# Mutating an antibody Fv against a Macrococcus phosphatase

The target was a phosphatase from Macrococcus: MSAIMNEISINPEGVTPFFQVHSEKRVKFSWDKLDKNIVTDLIHTIFGETQITMTVLIGCSYELNFVKEKTGIGKFFTITNWKETFIESEDRELQFAIVQIERIKRDEIINYCMKIKNGHPQAYITFKDETSLLYVSTDVMDIVSQDRSLFTDLKKKYHDIVDVYWEA

The starting Fv, with VH and VL each numbered sequentially: VH: QVQLVQSGAEVKKPGASVKVSCKASGYTSTFYNIHWVRQAPGQGLEWMGRIMTFIGYAKYAPRLQDRVTMTRDTSTSTVYMELSSLRSEDTAVYYCARPDDDGTILYWGQGTTVTVSS VL: DVVMTQSPLSLPVTLGQPASISCKSSQSLLDSFGFNLLHWFQQRPGQSPRRLIYKASYRSSGVPDRFSGSGSGTDFTLKISRVEAEDVGVYYCMQDLQAPYTFGQGTRLEIK

Predicted complex (target, then binder):
């Protein structure tokens, strides 16, 4: 059964997942408000005991040339499988190579997040289960979810550090 | 922190070409597009196009597409905008700009003044 | 091309008083996700533009909360609840729903 979070696009031409859903299904955190303890709690709260799939952009083809992105994911994640797909650009001139890797461990995600917070180059990457998605960049940690009780709990517990400017 | 540093001011004659550089620092991803926006003296802002630095793919404003070329050099984290067949109305400040994860321009270069005079 | 029309083009304001700038687009700026792709920039004299508001109502990081945006579809408003001396400059709306991306003409905000 396909998860609703599989409909969220990871596409360099598009917007990030946060901007693909209504405001009641999302929260945004800036890195300056997060430490390892908070990140650990967020990861375990978002995903609980579910299986986590990582989706990452690995490259693009244009005019028969393939440009590989140096993702660095092998430093952080055990690669147990490799499911490639290709997404056409809006003008059909490009094909983006997207890889899904299943069974990602929570400790791996936490370690990756802390390295990104401390200046490590980011990949264009998401982590998801059937109800929730995490997007990580050098600037923000974004959570998207169909689980309404999750956002009630997160906004209550962390209302002092949720970026309220995004909820204007 | 993200910075975009542009090349210095240029004075050109009509019919010449100009190539402006924009060097990026403070981030390592190549997936952000670099936009070029110009502003003639006392005038508003005009979008010229964008380049996807990842692969060097560019889209241009239709009014300029015959005269503008955008390229990149990934080894130096630099993008270039070249405008050919210059006219006096091309006198402007030229900005490079990068969107944030929200998809909208956030970071701007300091601007490069290009003066086209006979 | 999407035409962006700002009003007023000149806006003298007394310090501490509110200011309001209108931007109208020639077509709807609503995208497929339900967001309005209308953005507000401030340009102080001699400086590069600075983003204030994106997607109609979302304030950029570091922008004071006296700035707010509203509107949907074709009609949008930027408000400053209490104008300060540092707010002097030209304000532009911009759309990036449809290339070529286009800006309004600009609104010059002046004190007194």
């Amino acid at each position: 059964m396909s998860a609703i979070m599989n409909e969220i696009s990871i596409n360099p031409e598009g917007v990030t997942p946060f901007f693909q859903v209504h405001s009641e299904k999302r929260v945004k955190f800036s890195w300056d408000k997060l430490d390892k303890n908070i990140v650990t709690d967020l990861i375990h709260t978002i995903f609980g005991e579910t299986q986590i799939t990582m989706t990452v952009l690995i490259g693009c083809s244009y005019e028969l040339n393939f440009v590989k992105e140096k993702t660095g994911i092998g430093k952080f994640f055990t690669i147990t499988n490799w499911k490639e797909t290709f997404i056409e650009s809006e003008d059909r001139e490009l094909q983006f190579a997207i890889v899904q890797i299943e069974r990602i461990k929570r400790d791996e995600i936490i370690n990756y997040c802390m390295k990104i917070k401390n200046g490590h180059p980011q990949a264009y990457i998401t982590f998801k289960d059937e109800t929730s998605l995490l997007y990580v960049s050098t600037d923000v940690m974004d959570i998207v979810s169909q689980d309404r009780s999750l956002f009630t709990d997160l906004k209550k517990k962390y209302h002092d550090i949720v970026d309220v400017y995004w909820e204007a | 922190q993200v910075q975009l540093v542009q090349s210095g001011a240029e004075v050109k004659k009509p019919g010449a070409s100009v190539k402006v550089s924009c060097k990026a620092s403070g981030y390592t991803s190549t997936f952000y597009n670099i936009h070029w926006v110009r502003q003639a003296p006392g005038q508003g802002l005009e979008w010229m196009g964008r380049i996807m630095t990842f692969i060097g793919y560019a889209k241009y404003a239709p009014r300029l597409q015959d005269r503008v070329t955008m390229t990149r050099d990934t080894s130096t984290s630099t993008v270039y905008m070249e405008l050919s067949s210059l006219r006096s109305e091309d006198t402007a400040v030229y900005y490079c700009a990068r969107p944030d994860d929200d998809g909208t321009i956030l970071y701007w270069g300091q601007g490069t003044t290009v003066t086209v005079s006979s | 091309d999407v035409v962006m029309t700002q009003s007023p083009l000149s806006l003298p304001v007394t310090l501490g008083q509110p200011a309001s700038i209108s931007c109208k687009s020639s077509q709807s700026l609503l995208d497929s996700f339900g967001f309005n792709l209308l953005h507000w920039f401030q340009q102080r004299p001699g400086q590069s533009p600075r983003r204030l508001i994106y997607k109609a109502s979302y304030r950029s990081s570091g922008v004071p909360d006296r700035f707010s945006g509203s509107g949907s579809g074709t009609d949008f408003t930027l408000k400053i609840s209490r104008v300060e001396a540092e707010d002097v400059g030209v304000y532009y709306c911009m759309q990036d729903l449809q290339a070529p991306y286009t800006f309004g003409q600009g609104t010059r905000l002046e004190i007194k």

All structures and binding outcomes here were predicted by computer, not measured.

## Trial 1

Following VH aspartate 101 to phenylalanine and VH tyrosine 107 to glutamine, the complex was predicted to be far less stable. In CDR-H3, Asp101 had hydrogen bonded to the target's Thr16 and Ser137, while VH Tyr107 had no consistent contact. The mutant could not be placed reliably, perhaps because a bulky ring suited that polar spot poorly. The starting design remained the running best.

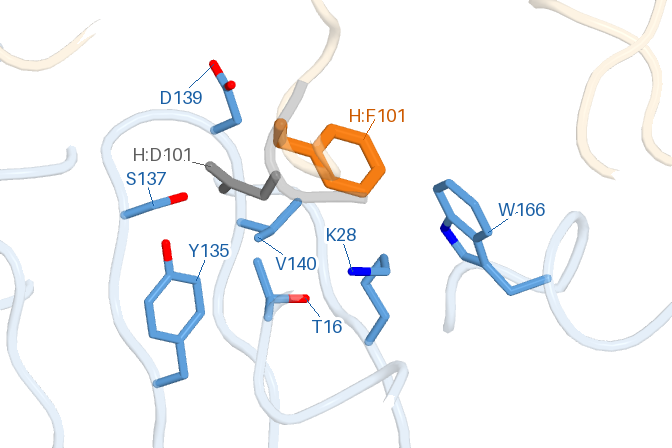
VH aspartate 101 to phenylalanine, with the old side chain gray, the new one orange, and target residues including Thr16 and Ser137 blue. These views use one predicted model apiece and draw its polar contacts as dashes; the description keeps to bonds found in a majority of the models.

## Trial 2

VH tyrosine 57 to asparagine, VH aspartate 102 to leucine and VL tyrosine 54 to methionine raised a flag: a large predicted affinity loss. VH Tyr57 had lain against the target's Tyr62 and Leu94 and hydrogen bonded to its Asp91, and both other residues had touched target Phe19. No dependable binding mode emerged to show which mutation mattered, and all were dropped.

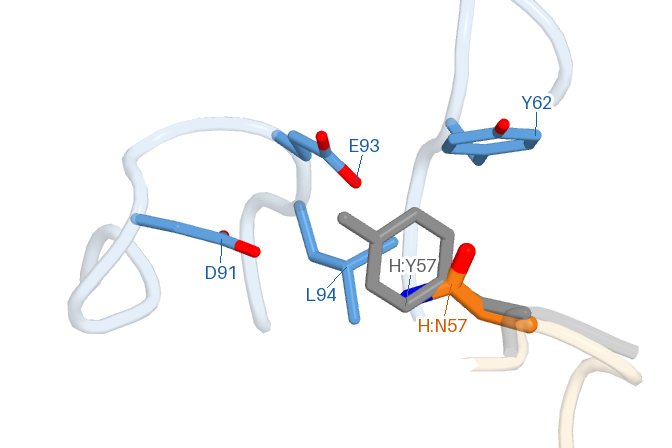
VH tyrosine 57 to asparagine, near target Tyr62, Asp91, Glu93 and Leu94.

## Trial 3

With VH phenylalanine 31 to tyrosine, predicted binding went up. This CDR-H1 ring stayed against the target's Leu57, Glu69 and Tyr124, traded Pro12 for Gln122 and Ala123, and gained a hydrogen bond to Glu69. Nearby, VH Thr28 and Tyr32 also formed new hydrogen bonds. Tyrosine probably helped by keeping the aromatic packing while offering a hydroxyl to a partly polar surface. This became the running best.

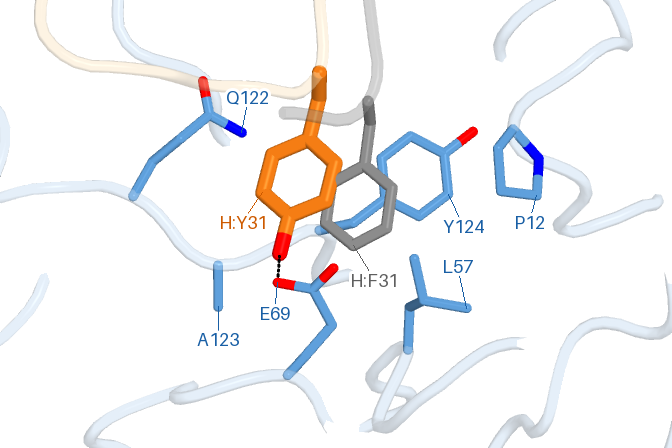
VH phenylalanine 31 to tyrosine, among target Leu57, Glu69, Gln122 and Tyr124.

## Trial 4

VH phenylalanine 54 to methionine and VH isoleucine 55 to valine rendered the Fv a more potent binder in the prediction. In CDR-H2, Phe54 had touched the target's Leu57, Cys60 and Phe96, whereas methionine lay along Gly59, Cys60, Val67 and Glu69. VH Val55 kept target Cys60 and Val67 and exchanged Leu94 for Tyr62. A flexible chain beside a smaller branched one may have fitted these strands better, though neither was tested alone. Both were carried forward.

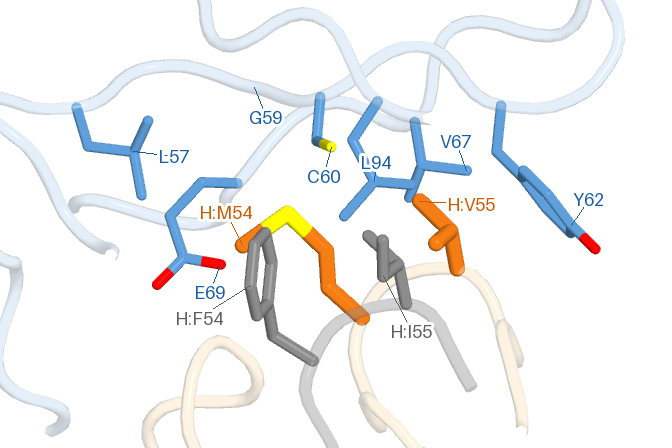
VH phenylalanine 54 to methionine and isoleucine 55 to valine, beside target Cys60, Tyr62 and Val67.

## Trial 5

Carrying VH serine 29 to leucine, VH aspartate 101 to histidine and VL phenylalanine 33 to tyrosine, the Fv was greatly impaired in predicted binding. VH Leu29 lost serine's hydrogen bond to target Glu69. VH His101 bonded to target Lys28 in place of Tyr135 and Ser137, and VL Tyr33 newly reached target Phe19 and Gln20. The Fv shifted, and VH Thr30 also lost its bond to target Glu69. Those polar losses may have outweighed the gains, and the set was discarded.

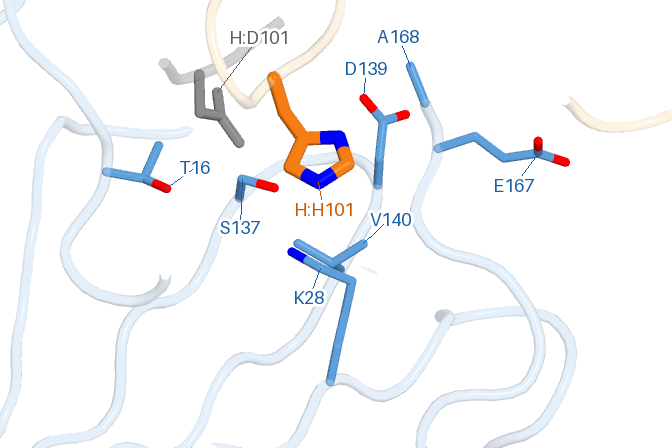
VH aspartate 101 to histidine, near target Lys28, Ser137, Asp139 and Val140.

## Trial 6

With VH tyrosine 27 to arginine, VH aspartate 101 to histidine and VL phenylalanine 35 to isoleucine in place, modelled binding was stronger than for the running best. VH Arg27 kept the contact with target Thr138 and added a hydrogen bond to the backbone of Ile116. VL Ile35 touched target Phe19, as phenylalanine had.

VH Asp101 had sat close to the target's Asp139, a like charge, whereas histidine hydrogen bonded to it. The Fv shifted, and VH Asp102 gained a salt bridge to target Lys28. Relieved repulsion is a plausible contributor, but the same histidine appeared in trial 5, so the accompanying mutations evidently mattered. All three were kept.

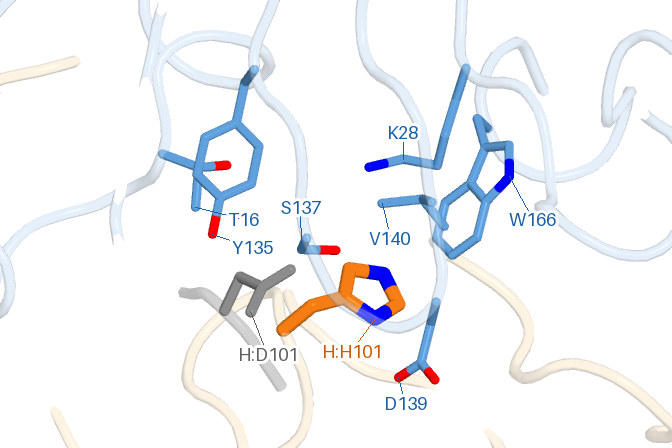
VH aspartate 101 to histidine, among target Tyr135, Ser137, Asp139 and Val140.

## Trial 7

Following VH arginine 27 to lysine and VH serine 29 to threonine, the modelled complex was about equally stable. Lysine still touched target Thr138 but lacked the bond to Ile116, and threonine, like serine, only grazed target Gln122. These conservative CDR-H1 mutations were not adopted.

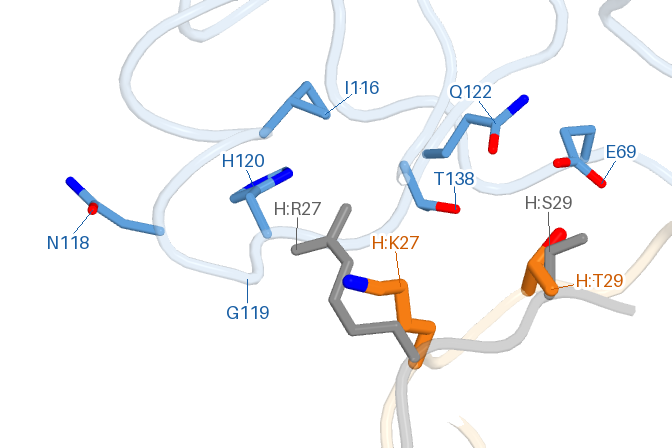
VH arginine 27 to lysine and serine 29 to threonine, near target Ile116, Gln122 and Thr138.

## Trial 8

VH arginine 27 to leucine with VH aspartate 102 to asparagine was flagged for a predicted loss of affinity. Leucine gave up arginine's contacts with target Ile116 and Thr138. Asparagine stayed on target Phe19 and hydrogen bonded to Thr16, but a neutral amide could not keep the salt bridge to Lys28. Either loss could have been responsible, and the running best stood.

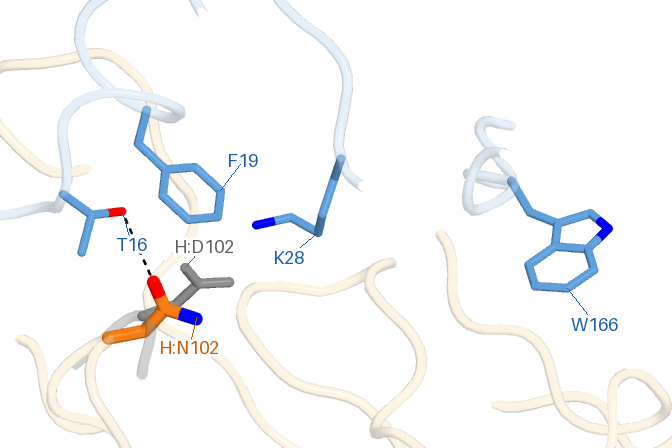
VH aspartate 102 to asparagine, beside target Thr16, Phe19 and Lys28.

## Trial 9

With VH arginine 50 to threonine, computed binding stayed put. This CDR-H2 arginine had only brushed target Glu13, and threonine made no lasting contact. The salt bridge from VH Lys59 to target Asp91 also disappeared, suggesting that it contributed little. The mutation was not kept.

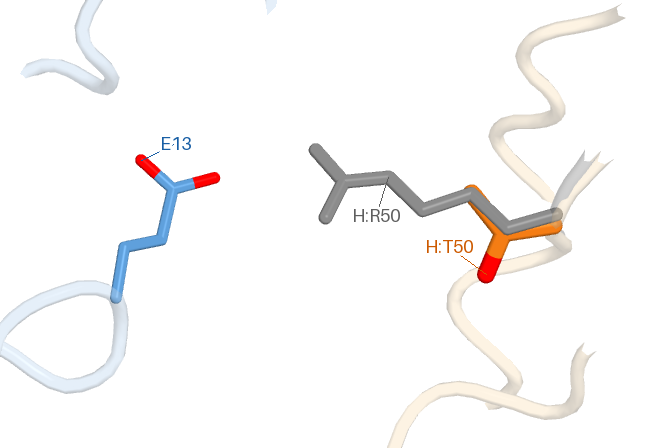
VH arginine 50 to threonine, near target Glu13.

## Trial 10

VH tyrosine 57 to histidine and VL arginine 59 to tryptophan left the Fv's predicted binding neither more nor less potent. Histidine held on to target Tyr62 and Leu94 and hydrogen bonded to Glu93 instead of Asp91. In CDR-L2, tryptophan rested on target Tyr165, which arginine had hardly reached. The polar histidine ring may have stood in for tyrosine, or tryptophan may have offset a loss. Neither was retained.

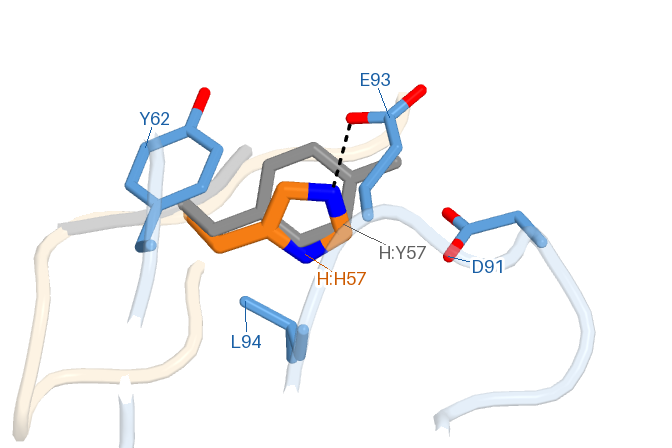
VH tyrosine 57 to histidine, among target Tyr62, Asp91, Glu93 and Leu94.

## Trial 11

Carrying VL phenylalanine 33 to tyrosine, the Fv was essentially unchanged in predicted binding. Either ring in this CDR-L1 position lay against target Val15 and Gln20, and the added hydroxyl found no partner on the target. A new hydrogen bond from VH Asp102 to target Thr16 brought no evident benefit, and phenylalanine stayed.

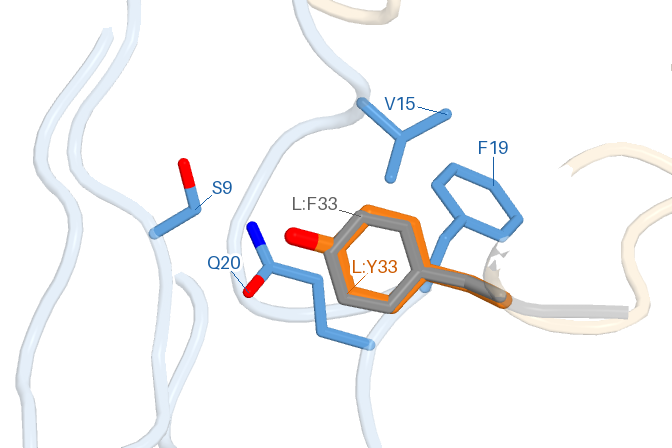
VL phenylalanine 33 to tyrosine, beside target Val15 and Gln20.

## Trial 12

With VH tyrosine 57 to asparagine in place, predicted binding was weaker than for the running best. Asparagine still touched target Tyr62 and Leu94 but lost Glu93 and the hydrogen bond to Asp91, while VH Met52 came off target Cys60. The shorter side chain apparently could not span both the hydrophobic patch and its acidic edge. Tyrosine was retained.

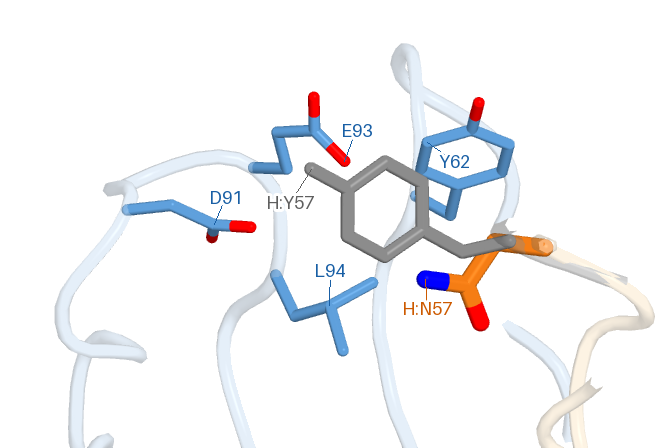
VH tyrosine 57 to asparagine, with target Tyr62, Asp91, Glu93 and Leu94.

## Trial 13

Following VH arginine 27 to lysine alone, the complex was computed to be about as stable as before. Lysine stayed against target Thr138 and hydrogen bonded to its backbone rather than that of Ile116. Either long, basic side chain seemed to serve, and the running best kept arginine.

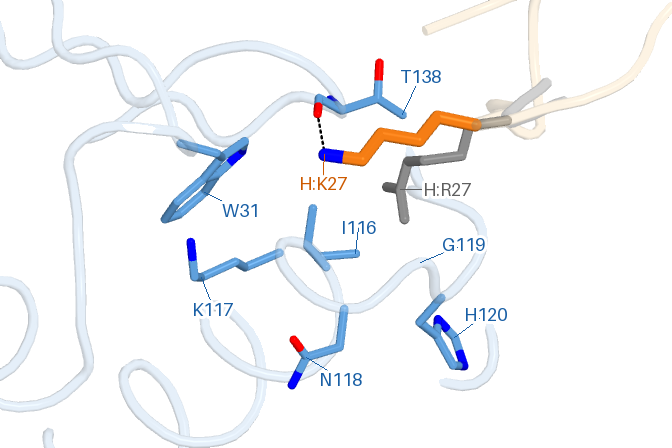
VH arginine 27 to lysine, near target Ile116 and Thr138.

## Trial 14

VH arginine 27 to glutamine, VH tyrosine 57 to valine and VH histidine 101 to lysine drew a flag for a large drop in predicted affinity. Each gave up a hydrogen bond to the target: glutamine to Ile116, valine to Asp91 and lysine to Asp139. Some packing survived at each position, so the missing polar contacts may explain the decline. Notably, lysine did not pair with target Asp139 despite its opposite charge. The set was dropped.

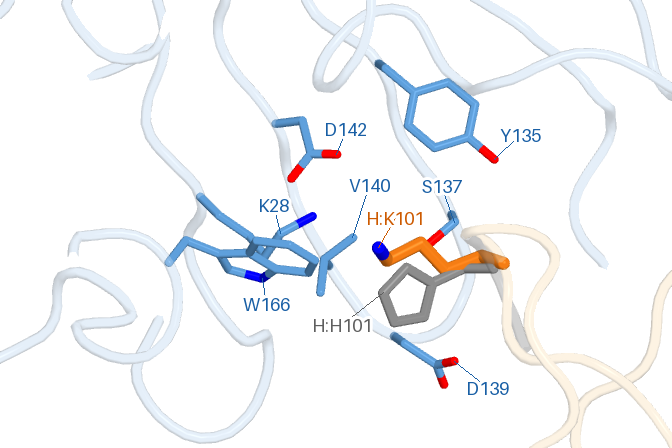
VH histidine 101 to lysine, among target Lys28, Ser137, Asp139 and Val140.

## Trial 15

With VL phenylalanine 33 to aspartate, expected binding held level. Aspartate kept the contact with target Val15 and lost Gln20. That a small acid could replace an aromatic ring suggested this position carried little of the interface. The running best was unchanged.

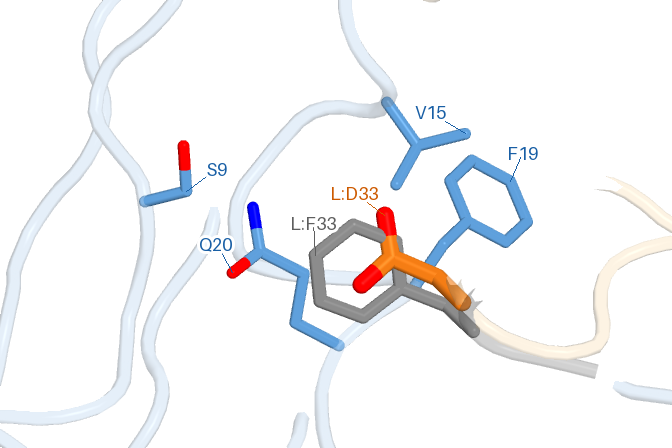
VL phenylalanine 33 to aspartate, near target Val15 and Gln20.

## Trial 16

VL tyrosine 54 to phenylalanine made the Fv no more or less potent a binder in the prediction. This framework residue went from skimming target Phe19 to resting against it. The hydroxyl appeared dispensable, but the closer packing gave no clear gain, and tyrosine stayed.

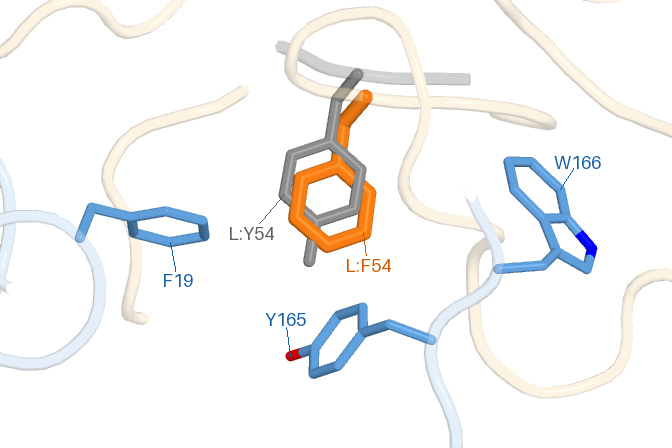
VL tyrosine 54 to phenylalanine, beside target Phe19, Tyr165 and Trp166.

## Trial 17

Carrying VH tyrosine 31 to tryptophan and VH aspartate 102 to methionine, the Fv was impaired in modelled binding. Tryptophan kept target Leu57 and Phe96, left Pro12, spread onto Gly59 and Cys60, and hydrogen bonded to Glu69. Methionine stayed on target Phe19 but forfeited the salt bridge to Lys28. As in trial 8, losing that charge pair may have been costly, though the larger ring could also have been at fault. Neither was kept.

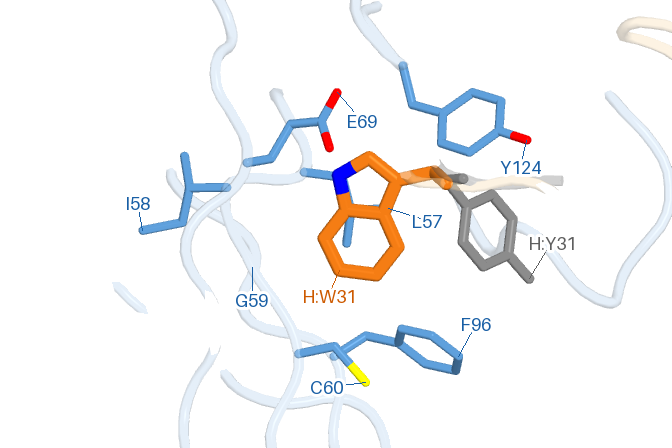
VH tyrosine 31 to tryptophan, among target Leu57, Cys60, Glu69 and Phe96.

## The final design

The best design overall came from trial 6: VH: QVQLVQSGAEVKKPGASVKVSCKASGRTSTYYNIHWVRQAPGQGLEWMGRIMTMVGYAKYAPRLQDRVTMTRDTSTSTVYMELSSLRSEDTAVYYCARPDHDGTILYWGQGTTVTVSS VL: DVVMTQSPLSLPVTLGQPASISCKSSQSLLDSFGINLLHWFQQRPGQSPRRLIYKASYRSSGVPDRFSGSGSGTDFTLKISRVEAEDVGVYYCMQDLQAPYTFGQGTRLEIK

It combined VH Arg27, Tyr31, Met54, Val55 and His101 with VL Ile35. It was predicted to bind far better than the starting Fv, through a confidently modelled interface.

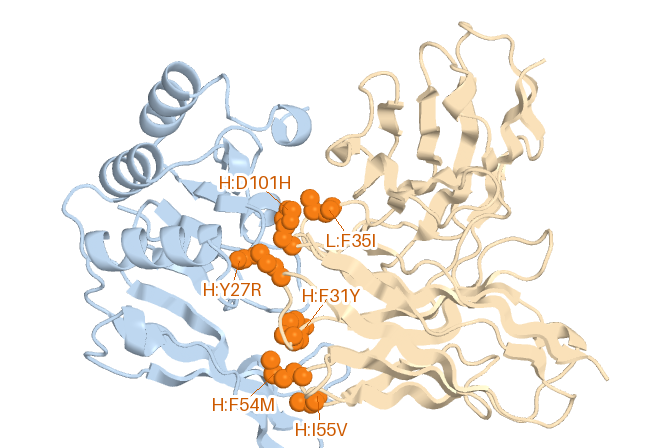
The final complex, with the target pale blue, the Fv pale orange, and side chains that differ from the start as orange spheres.

## What this target wants

The predictions favored an interface carried mainly by VH. Tyrosine at VH 31, finally seated against target Pro12, Leu57 and Phe96, gave the only gain traced to a single mutation. Methionine and valine at VH 54 and 55 together suited the strands around target Cys60 and Val67. At VH 57, the predictions favored a polar ring able to cover target Tyr62 and Leu94 while hydrogen bonding to Asp91 or Glu93.

The evidence on charge came mostly from combined mutations. It pointed to arginine or lysine at VH 27 near target Thr138, histidine at VH 101 beside target Asp139, and aspartate at VH 102 paired with target Lys28. VL covered the target's Phe19 and Gln20, and single mutations at VL 33 and 54, like the one at VH 50, made little predicted difference.

The clearest thing to avoid was shortening VH Tyr57 to asparagine. The predictions also disfavored combinations that removed the charge at VH 102, put phenylalanine or lysine at VH 101, or placed leucine at VH 29.